# Substitutions in a nanobody directed at a Pseudomonas fimbrial subunit

The target was the major subunit of a CS1 type fimbria from Pseudomonas, and the site lay mainly along its strands. No binding measurements entered this work: structures and outcomes alike were predicted.

Target sequence: MQGSFLRLSSVRKHFDVRHDSSAIEARLEAAPFLSNGRPGDDIALRVSFNGVELSPDITPRQVVSAADAMTGSRVLLQIDPVKPEGGYKPGDYSGNVLMLFSAKAPGE

Starting nanobody (VHH) sequence: DVQLVESGGGLVQPGGSLRLSCAASESLSSDDNLAWYRQGPGEQRELVAVIFSGNIKLYADSVKGRFTISRDNAKNMVYLLMSNLRPEDTAVYYCNRYNSGPWGQGTQVTVSS

Computed backbone of the complex, before any changes:
């Protein structure tokens, strides 16, 4: 995800996600952000997967039902910048979003 | 450190099929998340498919319905079965742990009539 000075564009990307037996849950490995290399200029990111906002909370959230996972589901990854107070500072920004997926345990 | 070696690439006509293989130098845990990436000429490396712990599979939209990732733990192998290949699938394909390095040499896939 890259942008400059006045406004950052959202990232939208589709994936096909599947699992043969259970619902799929997801979380983020860490709070996501973009950096231009200067402390204090970081831009927080909001990440949604299949319409579900993800977080680094160790308790993952369901993103695909068992039924949809078994047939395969085309899902949208959306990454939006959270505009900081005072607006965006100039620079070349980059960062990583690491999603972690797990199968929902039966009977839980 | 685990080394992952890719093989199975080649020249294939559009609509054709290939199976790529990724051999691990030591046993892979069933908890390992394993991925195929590709890099076309002048392009950045992109994620193609991941097999997560619990056998959850994620595919880039561009390969949906055409590519299948799988693993064979008894053989310490990860596979990418590619079907209905298109010229835009031409790239060097890399196998690695999800979001990890270092990278191997990869295996070239060329789709051309």

Numbering ran sequentially along each chain. The site comprised target K13 to H19, I24, R74 and V97 to A103. In the starting model, binder K57 and Y59 in CDR2 and D61 in the framework formed backbone-to-backbone hydrogen bonds with target R18, D16 and H14, respectively, much as neighbouring strands do. Binder F52, I56 and L58 gathered around target F101, while Y98 and N99 in CDR3 rested against target L98.

A script chose the substitutions, and each mutant was made from and compared with the incumbent, the best design up to that point. All substitutions were in the binder.

## N55S, K57Q and Y59R

Binder N55 grazed target R18, H19 and D20, while K57 and Y59 paired with the target backbone, Y59 also leaning on target R18. Predicted affinity decreased sharply, and the mutant could not be placed reliably. An arginine beside target R18 may have been repelled, although its effect was not isolated.

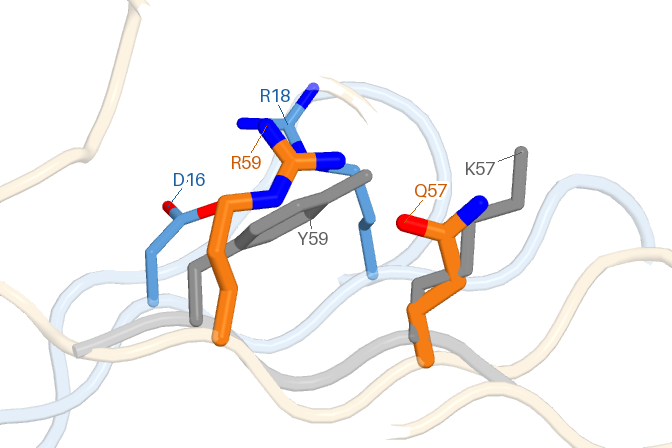
Y59R and K57Q are laid onto the earlier design's pose near target D16 and R18, with old side chains gray, new ones orange and target residues blue. Each close-up shows one of several predicted models, with close polar atoms joined by dashes; the text goes by what most predictions agree on, which may be fewer bonds.

## N55Q, K57Y and Y98M

Along with the peripheral N55 and backbone-paired K57, this mutant replaced binder Y98, which lay against target L98 and hydrogen-bonded to the backbone of target M99. The result was a large decrease in predicted affinity. Without a dependable pose, the loss could not be traced to any one substitution.

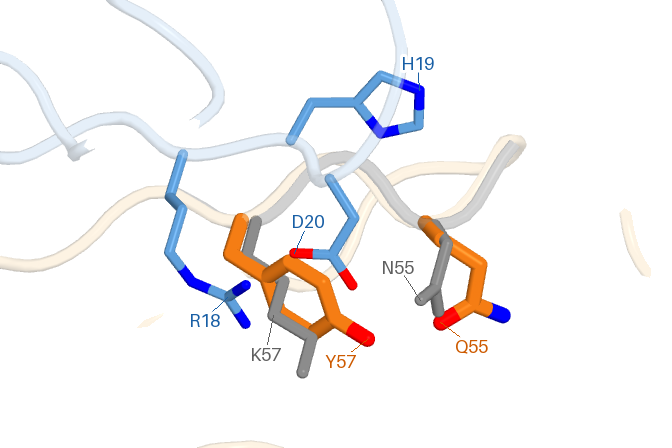
K57Y and N55Q are shown with target R18, H19 and D20.

## G54E, L58F and Y98F

Binder G54 made a backbone hydrogen bond to target H19, L58 sat among target F15, V17 and F101, and Y98 met target L98 and M99. Predicted affinity fell steeply, and no convincing complex emerged. Phenylalanine may have been too bulky at position 58, or glutamate unsuitable at 54.

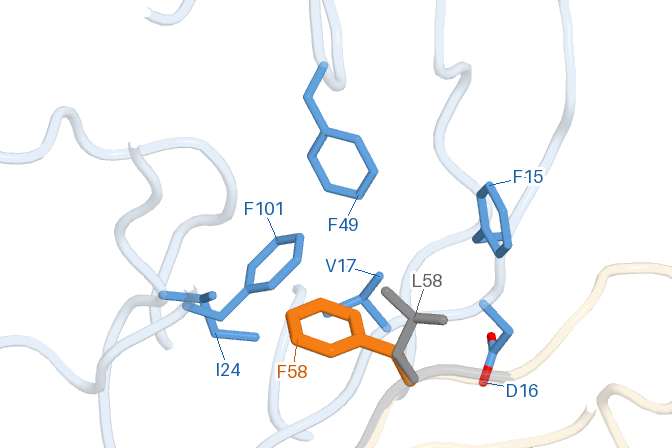
L58F is laid onto the earlier pose among target residues including F15, V17 and F101.

## N55S, K57T and L58M

These substitutions affected the light contact of binder N55, the pairing of K57 with target R18, and the hydrophobic seat of L58. The mutant's predicted affinity decreased, and its pose was uncertain. A flexible methionine might have fitted less snugly than leucine, but the other changes could equally have been responsible.

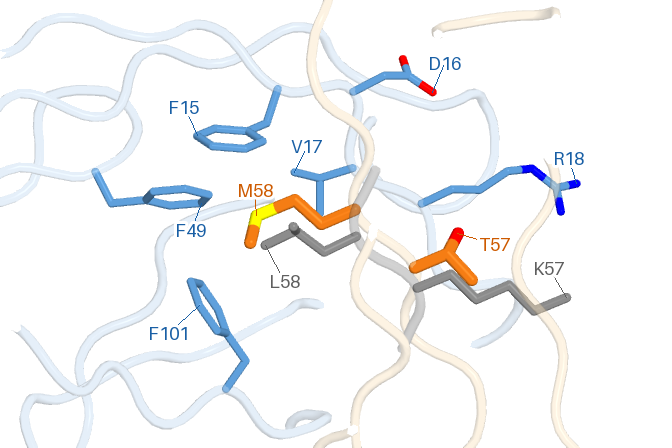
L58M and K57T appear with target residues including F15, V17, R18 and F101.

## Y59E

Binder Y59 paired with the backbone of target D16 and lay against target R18. Glutamate here lowered predicted affinity. The backbone bond survived, but the packing on R18 did not; binder D61 also came near the like charge of target D16, while binder K64 gained a salt bridge to it. Lost packing and additional negative charge near D16 probably outweighed that bridge.

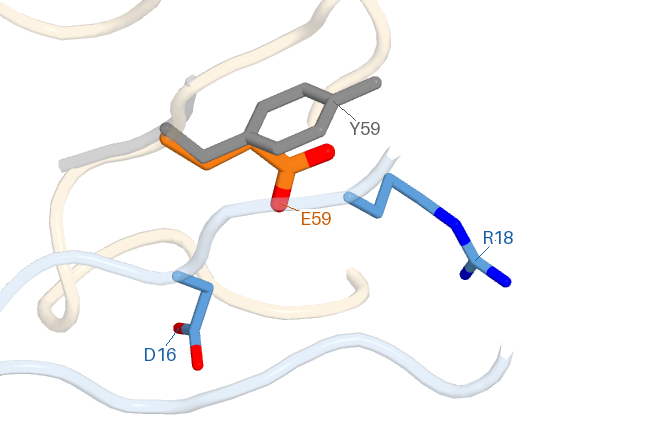
Y59E is shown beside target D16 and R18.

## F52S, K57T and N99T

Binder F52 touched target F101, K57 paired with target R18, and N99 rested on target L98. A large drop in predicted affinity followed, with no trustworthy pose. Removing an aromatic partner of target F101 was a plausible cause, though it was not tested alone.

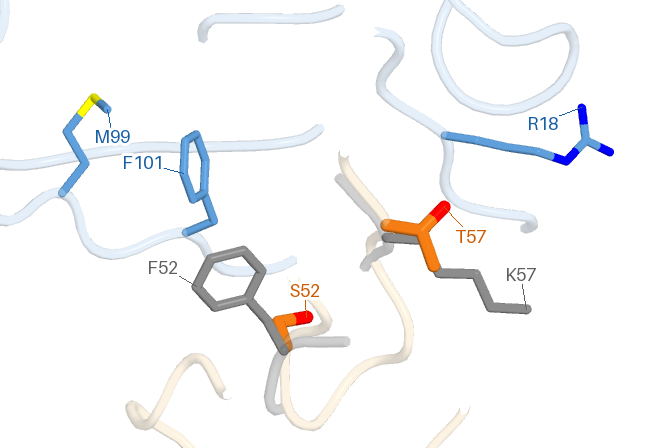
K57T and F52S are shown with target R18, M99 and F101.

## N55G, L58I and Y98L

Binder N55 lay at the rim, L58 engaged target F15, V17 and F101, and Y98 contacted target L98 and M99. Predicted affinity was essentially unchanged, so the starting design remained the incumbent. Isoleucine kept the partners of position 58, but the new leucine at 98 found no steady contact, and binder N99 left target L98. Either those CDR3 contacts contributed little or the other substitutions offset their loss.

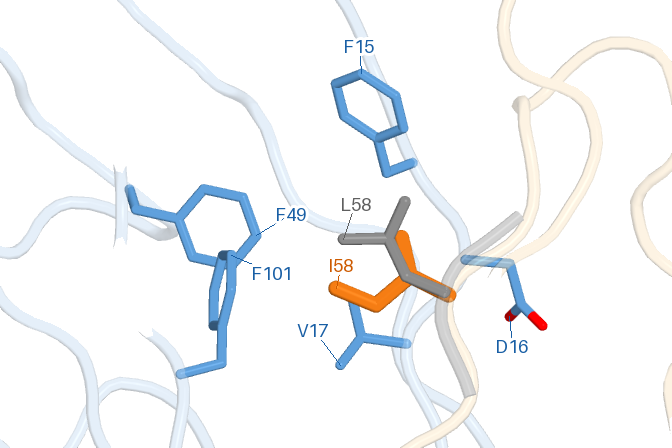
L58I appears among target residues including F15, V17 and F101.

## K57Y

Binder K57 held target R18 through backbone pairing alone. With tyrosine in its place, predicted affinity increased, and the mutant became the incumbent. Y57 kept the hydrogen bond and packed against R18, a contact that binder Y59 gave up. An aromatic ring probably suited the arginine better than another positive charge did. The earlier loss with N55Q, K57Y and Y98M therefore seemed to stem from the accompanying substitutions or their combination.

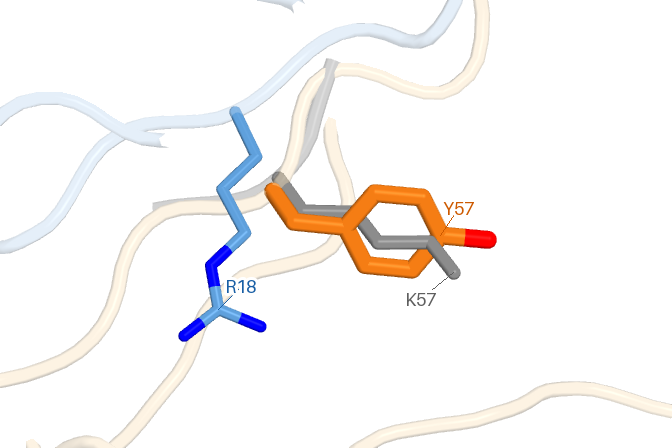
K57Y is shown next to target R18.

## G54S, N55G and N99Q

In the new incumbent, G54 bonded through its backbone to target H19, N55 brushed target R18 and H19, and N99 touched target L98. Predicted affinity rose, and all three substitutions were carried forward.

S54 and G55 preserved the earlier contacts. Q99 still lay on target L98 and added hydrogen bonds to the backbone of target V97 and M99, while binder Y98 recovered its bond to M99, which had lapsed in the incumbent. Glutamine's longer reach offered a likely explanation, but its share could not be separated from that of the CDR2 changes.

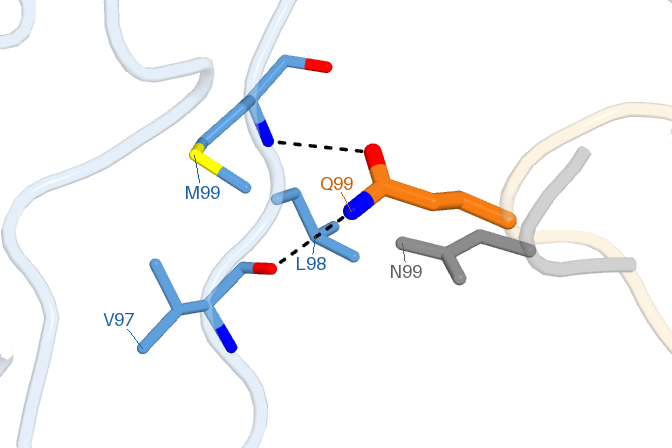
N99Q is shown with target V97, L98 and M99.

## L58I, Y98F and S100G

Binder L58 occupied the patch of target F15, V17 and F101, Y98 bonded to the backbone of target M99, and S100 had no lasting contact. Together the substitutions increased predicted affinity, giving a new incumbent.

I58 retained the same partners and G100 stayed free, whereas F98 exchanged the hydrogen bond for packing against target F101. Fuller nonpolar coverage of that ring may have helped, as might a more flexible CDR3, although none of the three was tested singly.

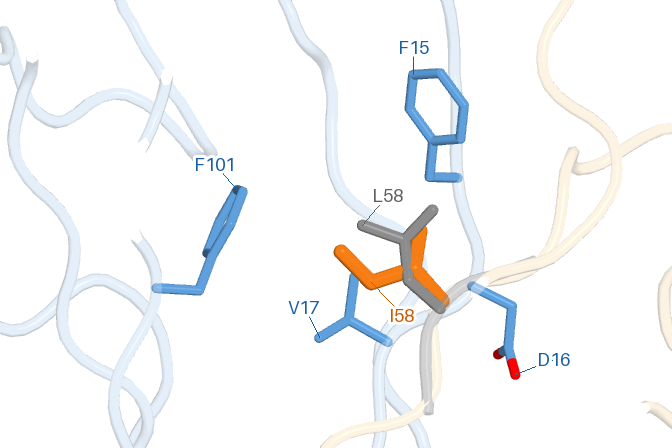
L58I is shown with target F15, D16, V17 and F101.

## L28I

Binder L28, in CDR1, made no persistent contact with the target. Exchanging it for its isomer left predicted affinity about the same, and the incumbent stood. I28 was also unengaged, which probably explained the indifference.

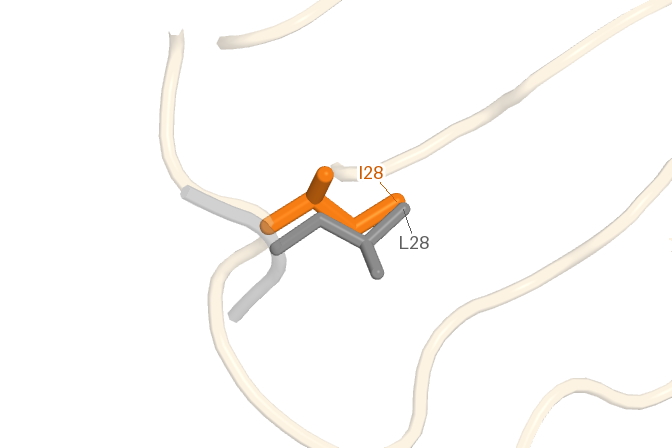
L28I is shown with no target residue close enough to draw.

## L28I, S53K and G101T

Binder L28, S53 and G101, one in each CDR, all lacked steady target contacts. There was no appreciable change in predicted affinity, and the mutant was not kept. None of the replacements engaged the target, suggesting that even position 53, between two contacting residues, had room for a long, charged side chain.

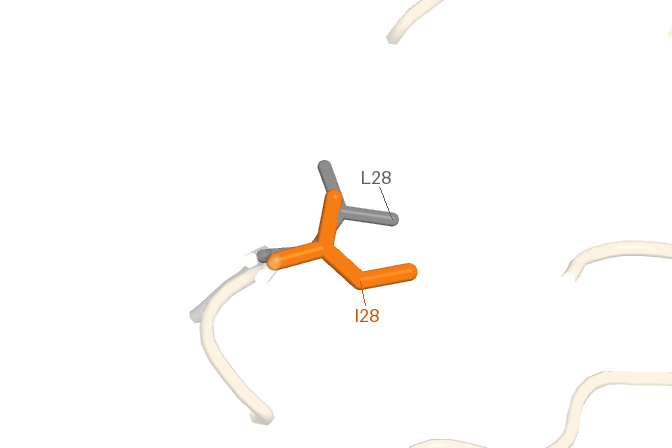
L28I appears in this mutant without any target residue in drawing range.

## D32K

This substitution reversed the charge of binder D32, a CDR1 residue with no regular target partner. Predicted affinity held level, leaving the incumbent in place. The lysine found no partner either, so charge here apparently mattered little.

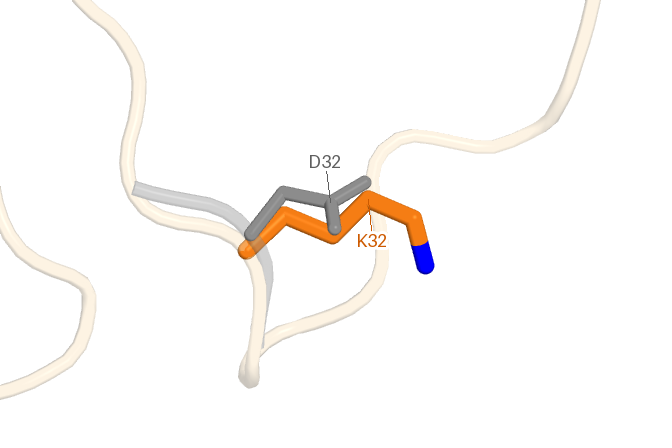
D32K is shown, with the target too distant to be drawn.

## G55N, I56L and Y59M

Binder G55 skimmed target R18 and H19, I56 nestled against target I24, F101, S102 and A103, and Y59 paired with target D16. Predicted affinity decreased greatly, and the binding mode became uncertain. Because asparagine at 55 had been compatible with the starting pose, altered branching at 56 or loss of the ring at 59 seemed likelier causes.

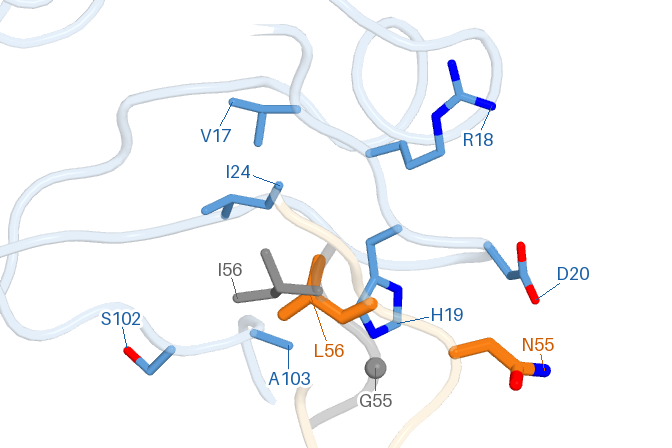
I56L and G55N are laid onto the earlier pose near target residues including R18, H19, I24, S102 and A103.

## Y57K

This reversion removed binder Y57, which both paired with and lay against target R18. Restoring lysine decreased predicted affinity. The backbone bond persisted without the packing; elsewhere, binder I56 gained contact with target H19, and binder K64 lost the salt bridge it made with target D16 in the incumbent. Mirroring K57Y, the result supported the inference that R18 favored an aromatic neighbour over a cationic one.

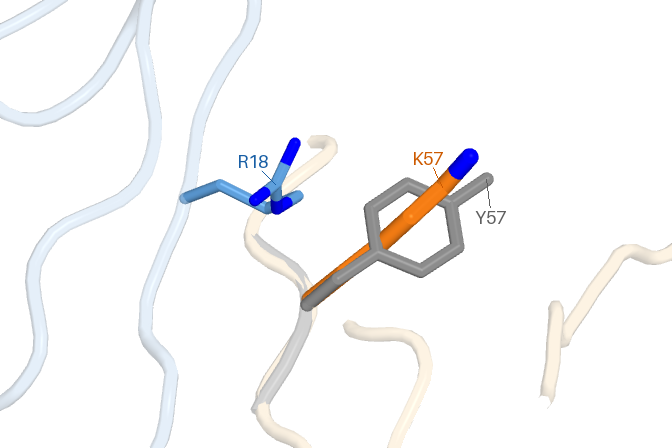
Y57K is shown beside target R18.

## G101T

Binder G101, in CDR3, had no stable contact with the target. The threonine mutant roughly matched the incumbent in predicted affinity and was not adopted. T101 likewise stayed out of the interface, consistent with its earlier appearance alongside L28I and S53K.

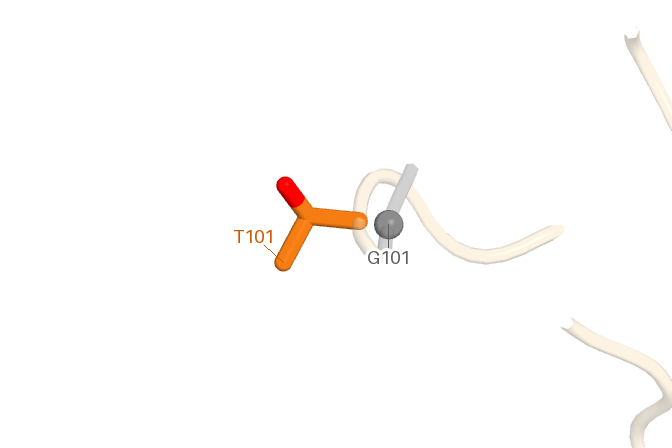
G101T is shown with no target residue near enough to include.

## S54G, Y57K and Q99L

Binder S54 bonded to target H19, Y57 engaged target R18, and Q99 touched target L98 while bonding to the backbone of target M99. The decrease in predicted affinity was large, and no reliable pose was obtained. Y57K alone had cost less, so leucine's inability to form side-chain hydrogen bonds may have compounded the loss, although S54G could also have contributed.

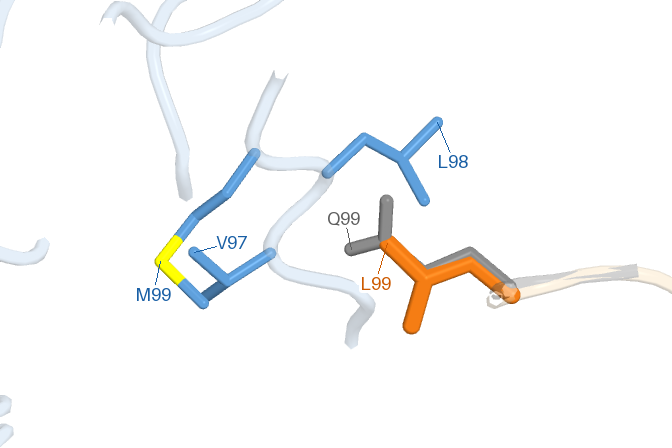
Q99L is laid onto the earlier pose beside target V97, L98 and M99.

## Y59F

In the incumbent, binder Y59 contacted target D16 through backbone pairing. Removing its hydroxyl made little difference to predicted affinity, and tyrosine was retained. F59 formed the same bond, implying that the hydroxyl was dispensable when the ring remained.

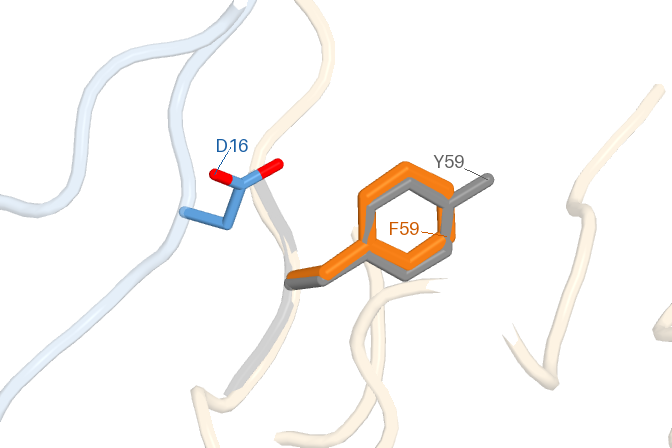
Y59F is shown with target D16.

## F52Q, I58V and Y59N

Binder F52 and I58 both touched target F101, with I58 also reaching target F15 and V17, while Y59 paired with target D16. Predicted affinity dropped far below the incumbent's. Q52 traded its packing for a hydrogen bond to the backbone of F101, the shorter V58 reached only F15 and V17, and N59 kept the backbone pairing. Uncovering target F101 probably contributed, though loss of the ring at 59 could not be excluded.

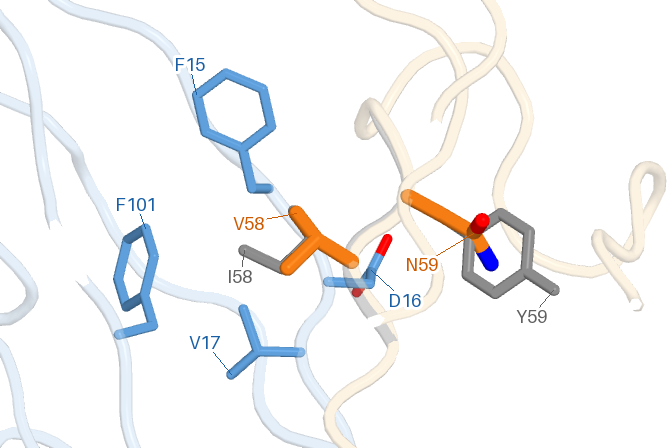
I58V and Y59N are shown with target F15, D16, V17 and F101.

## G54S, N55G, K57Y, L58I, Y98F, N99Q and S100G together

The best design overall arose when L58I, Y98F and S100G joined K57Y, G54S, N55G and N99Q. Its predicted affinity was far above that of the starting nanobody, and its interface was modelled with confidence.

Final sequence: DVQLVESGGGLVQPGGSLRLSCAASESLSSDDNLAWYRQGPGEQRELVAVIFSSGIYIYADSVKGRFTISRDNAKNMVYLLMSNLRPEDTAVYYCNRFQGGPWGQGTQVTVSS

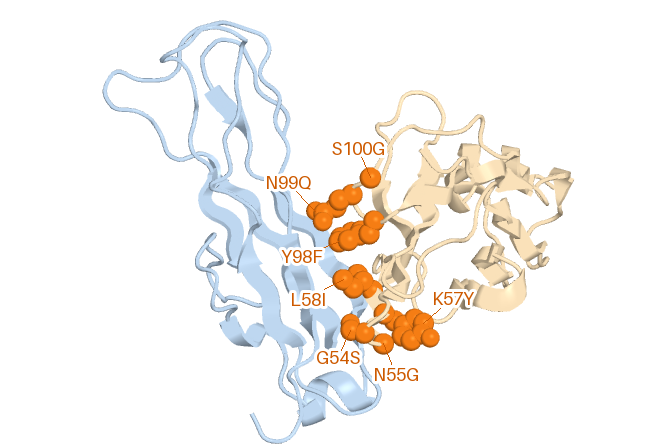
The whole final complex is shown with the target pale blue, the binder pale orange and the side chains that differ from the start as orange spheres.

The predictions favored a binder that paired its backbone with target R18, D16 and H14 through positions 57, 59 and 61. The clearest side-chain preference was for tyrosine over lysine at 57, tested singly in both directions. At 59, tyrosine and phenylalanine served about equally. Binder D61 and K64 added salt bridges to target R74 and D16, respectively, though neither was varied.

Beside this pairing, the models favored hydrophobic cover for target F101, supplied by binder F52, I56, I58 and F98, with I58 also meeting target F15 and V17 and framework L47 touching F15. Glutamine at binder position 99 reached the backbone of target M99, and small residues at 54 and 55 sat beside target H19. These preferences were less certain, since the substitutions behind them came in groups.

The predictions argued against lysine at 57 and glutamate at 59 and, more tentatively, against polar residues at 52, a side chain bulkier or shorter than leucine or isoleucine at 58, and leucine at 56 or 99. The substitutions tried at binder positions 28, 32, 53 and 101, which lacked steady target contacts, offered no predicted gain.